# Mutating a nanobody against a Lewinellaceae response regulator

The target was a two-component system response regulator from Lewinellaceae.

Target sequence: MYTNQILLAEDDTTDAEFFRRALSRLDSPPELVWCKNGVEALEGLATYSETASLPRLAILDIKMPGMSGLEVLEKLKSDARTKDMPVIIMSSSDEPQDIARAYDYGANGYLVKPSRFQDLRELVGSINYFWIKTNRLRPASS

Starting nanobody, numbered sequentially rather than by an antibody scheme: QVQLVESGGGLVQVGGSLRLSCVVSGSAGFHNAVGWYRQAPGKRREMVADIYYAGDADYAGSVKGRFTISRDNAKKTSYLQMNNVKPEDTGVYYCRLSGIPPYWGQGTQVTVSS

Backbone model:
């Protein structure tokens, strides 16, 4: 079962707060669950699996201390319990090799972080419109 | 591992004040939003207030101007200052930490008497 939540794995407090503020300006936004690193994200999603609940979307930064967002992505897409959850990368990098690796590991999308808050608001609005309001998630199998 | 312990509940007269505390312990990140929810008998649990890491807060319309939520990130503690309480404020007050998964306290009873 999918909850009305976005999991954000982001180690930079300022970036996480900007995302939260942009999200909070939307009409009836999903709850943001902020993980400061990849280990916290995996542990939390492992717990969600036990409760039969997953967020509707996971958003991962690539560069995080310890476990990178690409390592988190790979683990999520190789696990039968989480592989169907949409996972997108949101990173300051627009290097072709980073984008290619993300898609090789099964990313559902790759977004480059904007530097201005107004541009972030527009991007977050687009994320919400497609991934939360429009996209159809795979039905839970019994 | 993660525990939320509420305290400060009790009996309070209409128009009086009460301060609730929630101490979060364990390894979970106290960087997510912390909030207070309440449940009156026969009603659904409802949000009262949420406070974010940076200190900005949201309130239910029914408590705006009367209740104040705060947090001390160093002490991993949230406070709910309840002023000018009304009979409709009676209920069990639960601390909630947003996270993976959401964490709940056991609740503390607040009873407003005339």
């Amino acid at each position: 079962m999918y909850t009305n939540q976005i999991l954000l794995a982001e180690d930079d407090t300022t970036d996480a707060e900007f995302f939260r503020r942009a999200l909070s300006r939307l009409d009836s936004p999903p709850e943001l669950v902020w993980c400061k690193n990849g280990v916290e994200a995996l542990e939390g999603l492992a717990t969600y699996s036990e409760t039969a609940s997953l967020p509707r979307l996971a958003i991962l930064d690539i560069k995080m201390p310890g476990m990178s967002g690409l390592e988190v992505l790979e683990k999520l897409k190789s696990d039968a319990r989480t592989k169907d959850m949409p996972v997108i990368i949101m990173s300051s990098s627009d290097e072709p090799q980073d984008i290619a690796r993300a898609y090789d590991y099964g990313a559902n999308g790759y977004l480059v972080k904007p530097s201005r808050f107004q541009d972030l608001r527009e991007l977050v609005g687009s994320i919400n419109y497609f991934w939360i309001k429009t996209n159809r998630l795979r039905p839970a199998s019994s | 591992q993660v525990q939320l312990v509420e305290s400060g509940g009790g009996l309070v007269q209409v128009g009086g004040s009460l301060r609730l505390s929630c101490v979060v312990s364990g390894s979970a990140g106290f960087h997510n939003a912390v909030g207070w929810y309440r449940q009156a008998p026969g009603k659904r649990r409802e949000m009262v207030a949420d406070i974010y890491y940076a200190g900005d807060a949201d309130y239910a319309g029914s408590v705006k101007g009367r209740f104040t939520i705060s947090r001390d990130n160093a002490k991993k503690t949230s406070y709910l200052q309840m002023n000018n309480v009304k009979p409709e404020d009676t209920g069990v007050y639960y601390c909630r930490l947003s996270g993976i998964p959401p964490y709940w306290g056991q609740g503390t009873q607040v009873t407003v008497s005339s």

All structures and changes in binding here were computed, not measured.

## Trial 1: histidine 31 to tryptophan

With the nanobody carrying histidine 31 to tryptophan, the modelled complex appeared less stable than the parent, here the starting design. In CDR1, His31 lay against the target's Trp34 and Lys36 and hydrogen-bonded to Glu40 and the Trp34 backbone. Tryptophan kept most of this but only packed against Glu40, suggesting that extra surface could not replace the hydrogen bond. The parent stayed.

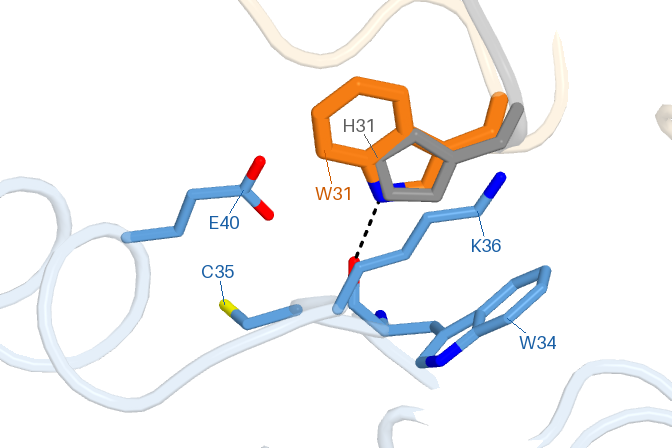
Histidine 31 to tryptophan (old side chain gray, new orange), with target Trp34, Lys36 and Glu40 in blue. The close-ups each come from a single predicted structure, whose polar contacts are dashed; only those that persist from model to model count as bonds in the text.

## Trial 2: histidine 31 to tyrosine, alanine 54 to threonine, glycine 99 to phenylalanine

If histidine 31 to tyrosine, alanine 54 to threonine and glycine 99 to phenylalanine went ahead, the prediction was that the parent would remain the better binder. Thr54 in CDR2 gained packing against target Glu17, and Phe99 in CDR3 against target Val33, Cys35 and Gly44. Tyr31, however, lost the histidine's hydrogen bonds, which may have outweighed those gains.

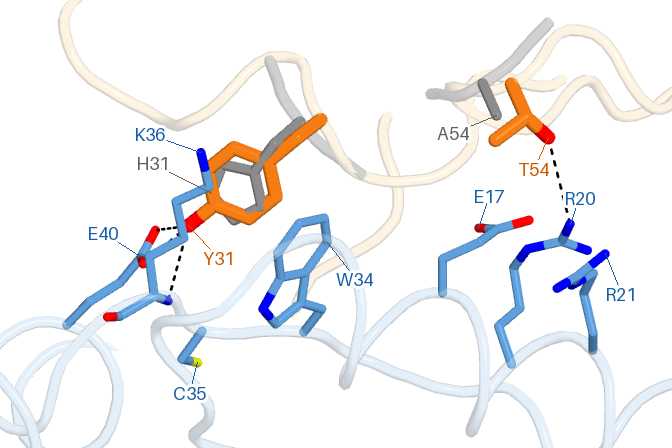
Histidine 31 to tyrosine and alanine 54 to threonine, with target Glu17, Trp34 and Glu40.

## Trial 3: arginine 96 to isoleucine

In the model, arginine 96 to isoleucine left the nanobody far worse at binding. Arg96 in CDR3 had formed a salt bridge with target Glu31, and the variant could not be placed reliably. A short, uncharged side chain cannot pair with a carboxylate, so that bridge was probably an anchor.

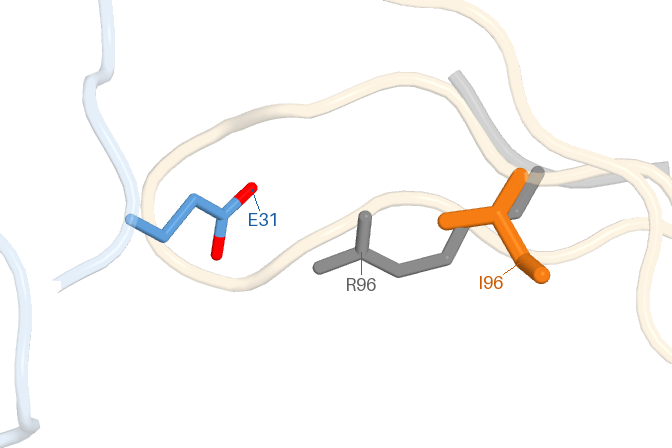
Arginine 96 to isoleucine, with target Glu31.

## Trial 4: histidine 31 to phenylalanine, aspartate 56 to tryptophan, proline 102 to glutamine

The variant combining histidine 31 to phenylalanine, aspartate 56 to tryptophan and proline 102 to glutamine was predicted to associate far less readily than the parent. Its position on the target was uncertain. Asp56 had formed a salt bridge with target Arg20, despite the like charge of nearby Glu17, while Pro102 only grazed target Gln5. Removing both that bridge and the polar His31 ring plausibly hurt, though the effects could not be separated.

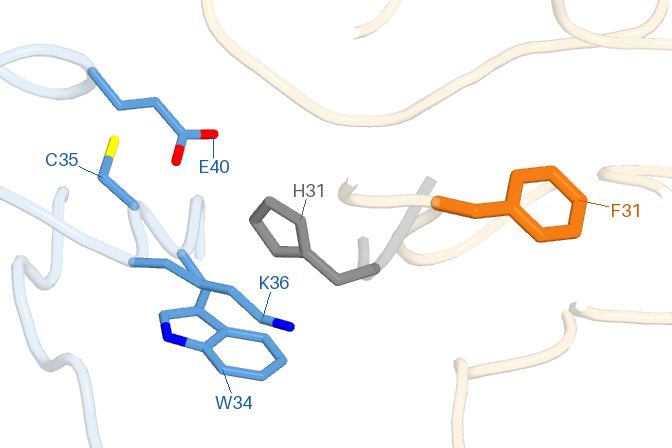
Histidine 31 to phenylalanine, overlaid on the parent's pose, with target Trp34, Lys36 and Glu40.

## Trial 5: histidine 31 to phenylalanine, asparagine 32 to phenylalanine, arginine 96 to leucine

For histidine 31 to phenylalanine, asparagine 32 to phenylalanine and arginine 96 to leucine, the computed verdict was strongly detrimental. No trustworthy binding mode emerged. Like His31, Asn32 had hydrogen-bonded to the backbone of target Trp34. All the replacement side chains were nonpolar, unable to supply hydrogen bonds or the salt bridge to target Glu31.

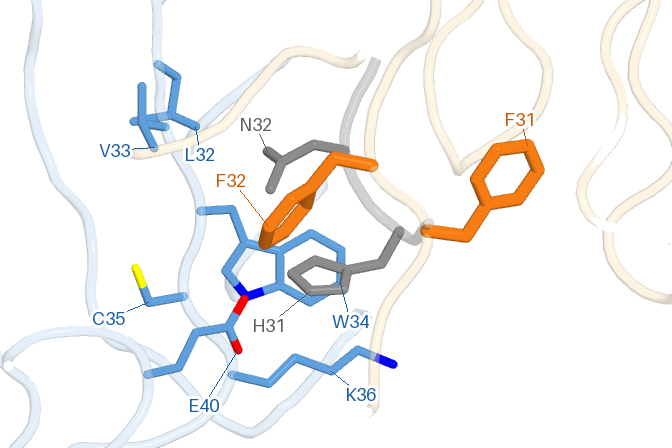
Histidine 31 and asparagine 32 to phenylalanine, overlaid on the parent's pose, with target Val33, Trp34 and Glu40.

## Trial 6: alanine 54 to tyrosine, arginine 96 to asparagine

Carrying alanine 54 to tyrosine and arginine 96 to asparagine, the modelled complex appeared far less stable than the parent. Its geometry was unresolved. Ala54 had only brushed target Glu17 and Arg21. Asparagine is polar but short and neutral, so losing the charge pair with target Glu31 could explain the result, whatever tyrosine contributed.

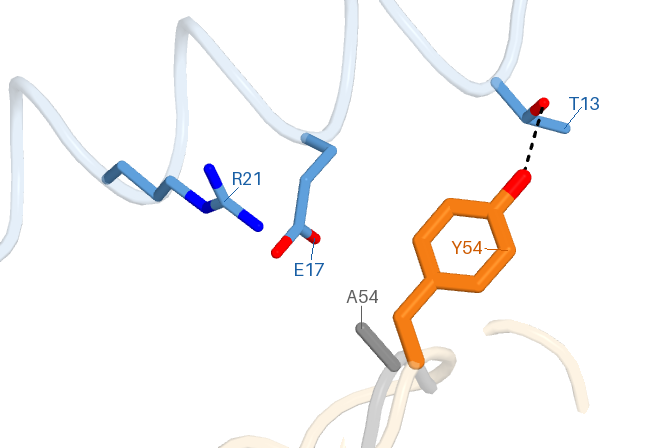
Alanine 54 to tyrosine, with target Thr13, Glu17 and Arg21.

## Trial 7: tyrosine 53 to leucine, serine 98 to alanine

With tyrosine 53 to leucine and serine 98 to alanine in place, the variant was expected to outperform the parent as a binder. Tyr53 in CDR2 had rested on target Thr13, whereas Leu53 met target Trp34, a good hydrophobic partner. Ala98 gave up serine's hydrogen bond to target Glu31, which was apparently dispensable. Either mutation could have driven the gain, and both went into the new parent.

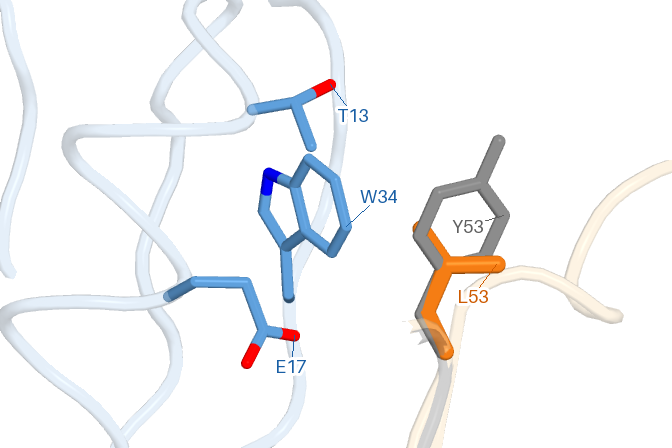
Tyrosine 53 to leucine, with target Thr13, Glu17 and Trp34.

## Trial 8: alanine 98 to histidine, proline 101 to leucine

In the model, alanine 98 to histidine and proline 101 to leucine left the nanobody much worse at binding than its new parent. Ala98 had lightly touched target Glu31 and Leu32, and Pro101 had leaned on target Tyr48. Crowding at 98 or a less rigid CDR3 might have been responsible, but without a dependable structure both remained guesses.

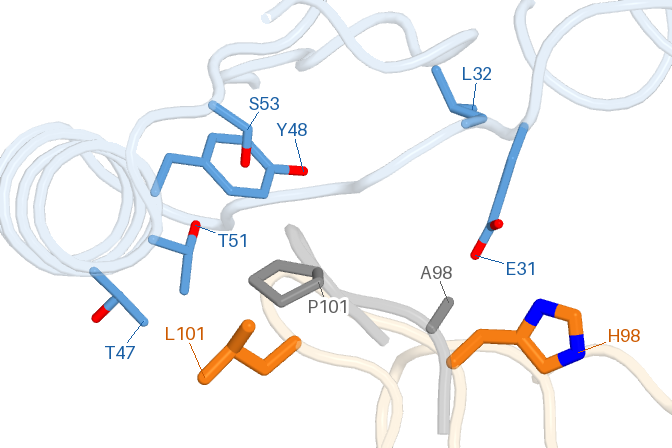
Alanine 98 to histidine and proline 101 to leucine, with target Glu31, Leu32 and Tyr48.

## Trial 9: glycine 29 to serine, glycine 99 to arginine

The variant with glycine 29 to serine and glycine 99 to arginine was predicted to associate far less readily than the parent. Position 29 merely shifted a glancing contact from target Glu40 to Lys36. Arg99 gained a salt bridge to target Glu40 but lost glycine's backbone hydrogen bond to target Gln5, possibly a poor exchange.

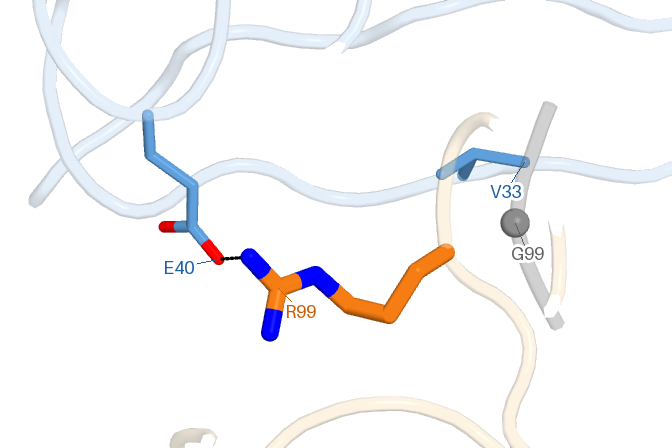
Glycine 99 to arginine, with target Val33 and Glu40.

## Trial 10: alanine 54 to valine, tyrosine 103 to arginine

The computed verdict on alanine 54 to valine with tyrosine 103 to arginine was detrimental. Val54 pressed against target Glu17, and position 103 had no consistent target contact before or after. A greasy group is a poor partner for a carboxylate, but the contacts did not clearly explain the loss.

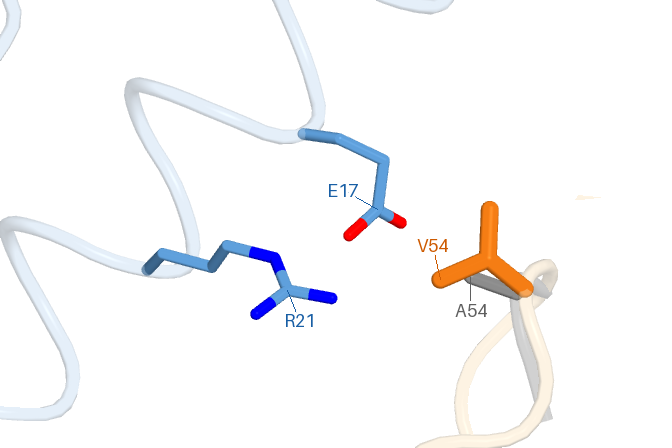
Alanine 54 to valine, with target Glu17 and Arg21.

## Trial 11: alanine 28 to leucine, leucine 53 to tyrosine, glycine 99 to alanine

Carrying alanine 28 to leucine, leucine 53 to tyrosine and glycine 99 to alanine, the modelled complex appeared more stable than the parent. The restored Tyr53 now reached both Thr13 and Trp34 on the target. Ala99 kept the backbone hydrogen bond to target Gln5 and may have stiffened the loop, while position 28 still made no lasting contact. None could be credited alone, and all were carried forward.

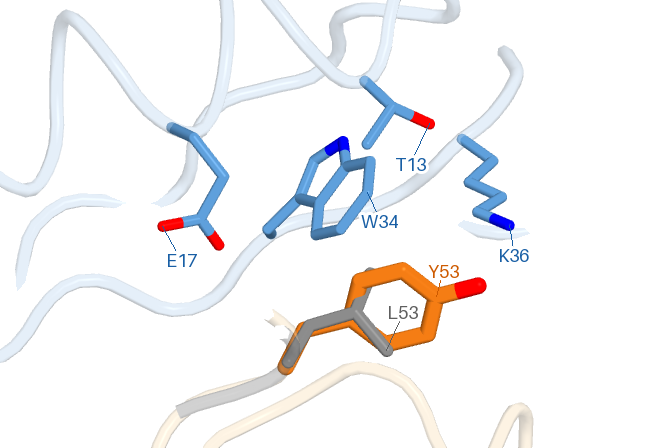
Leucine 53 to tyrosine, with target Thr13 and Trp34.

## Trial 12: histidine 31 to leucine

If histidine 31 to leucine went ahead, the parent was expected to remain the better binder. Leu31 still sat against target Trp34 and Lys36 but lost the hydrogen bonds to Glu40 and the Trp34 backbone. As a lone mutation, it strengthened the case that packing was not enough here.

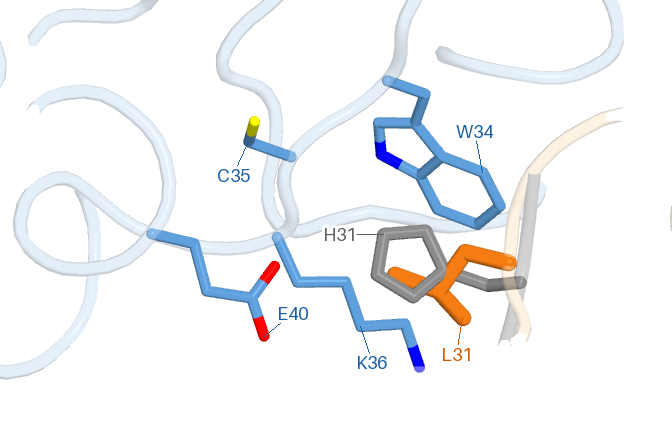
Histidine 31 to leucine, with target Trp34, Lys36 and Glu40.

## Trial 13: proline 101 to histidine

In the model, proline 101 to histidine left the nanobody better at binding. In this parent, Pro101 only skimmed target Thr51 and Ser53, whereas histidine settled against Ala52 and Ser53 in that target loop. Neighbouring Ile100 exchanged contacts with target Ser53 and Leu54 for Gly44. The larger ring probably fitted the loop better, and this variant became the parent.

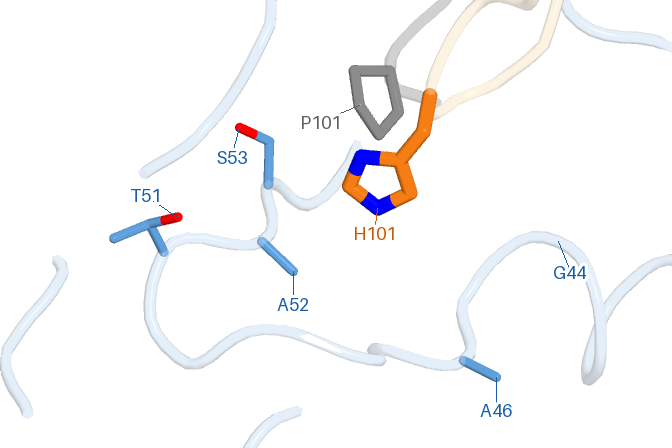
Proline 101 to histidine, with target Thr51, Ala52 and Ser53.

## Trial 14: alanine 99 to phenylalanine, isoleucine 100 to valine

With alanine 99 to phenylalanine and isoleucine 100 to valine, the nanobody was predicted to associate far less readily than the parent. Phe99 lay against target Val33, Cys35 and Gly44. Val100 took over the backbone bond to target Gln5 and met Thr47 and Tyr48, but lacked isoleucine's contacts with Leu7, Val33 and Pro55. The nanobody's His101 also lost its packing. CDR3 seemed displaced, at a cost that new contacts from CDR1 and CDR2 did not offset.

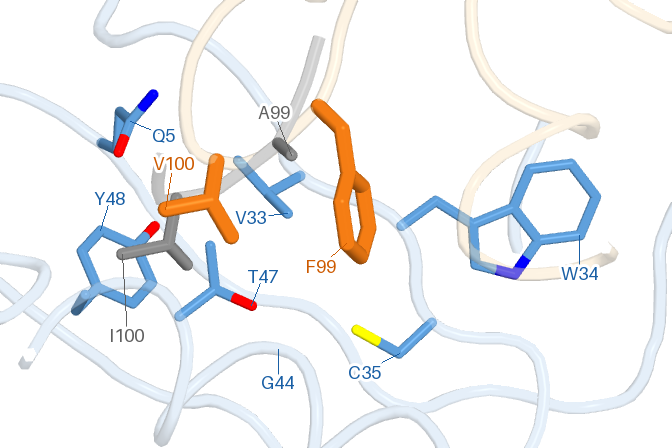
Alanine 99 to phenylalanine and isoleucine 100 to valine, with target Gln5, Val33, Gly44 and Tyr48.

## Trial 15: tyrosine 52 to tryptophan, arginine 96 to tyrosine, alanine 99 to arginine

For tyrosine 52 to tryptophan, arginine 96 to tyrosine and alanine 99 to arginine, the computed verdict was severely detrimental. Tyr52 had rested against target Arg20. Like every variant lacking Arg96, this one found no convincing placement, again implicating the bridge to target Glu31 without clearing the other mutations.

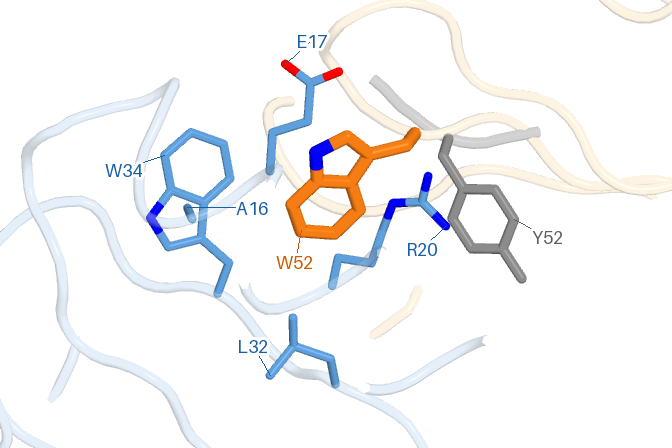
Tyrosine 52 to tryptophan, with target Glu17, Arg20 and Trp34.

## What the predictions favored

The best design came from trial 13 and was predicted to bind far better than the start. It carried alanine 28 to leucine, serine 98 to alanine, glycine 99 to alanine and proline 101 to histidine.

Final sequence: QVQLVESGGGLVQVGGSLRLSCVVSGSLGFHNAVGWYRQAPGKRREMVADIYYAGDADYAGSVKGRFTISRDNAKKTSYLQMNNVKPEDTGVYYCRLAAIHPYWGQGTQVTVSS

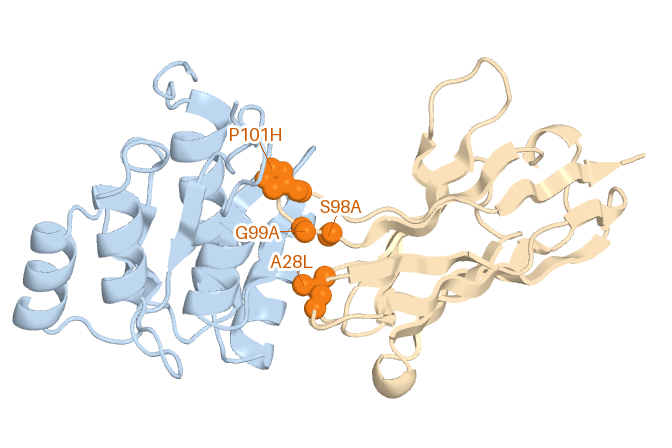
The final complex, with the target pale blue, the nanobody pale orange and side chains that differ from the start as orange spheres.

The predictions most clearly favored Arg96 pairing with target Glu31, and His31 hydrogen-bonding to target Glu40 and the Trp34 backbone. Asn32 bonded to that backbone too, Tyr53 covered target Thr13 and Trp34, and Tyr52 and Asp56 engaged target Arg20, although none of these was mutated alone.

In CDR3, the favored pattern was small residues at 98 and 99, with the backbone of 99 bonded to target Gln5, hydrophobic Ile100 against target Leu7, Val33 and Pro55, and His101 against target Ala52 and Ser53. The predictions argued against replacing Arg96 or trading His31's hydrogen bonds for packing. Variants with added bulk at 54, or large residues at 98 or 99, also fared worse, though always alongside other mutations.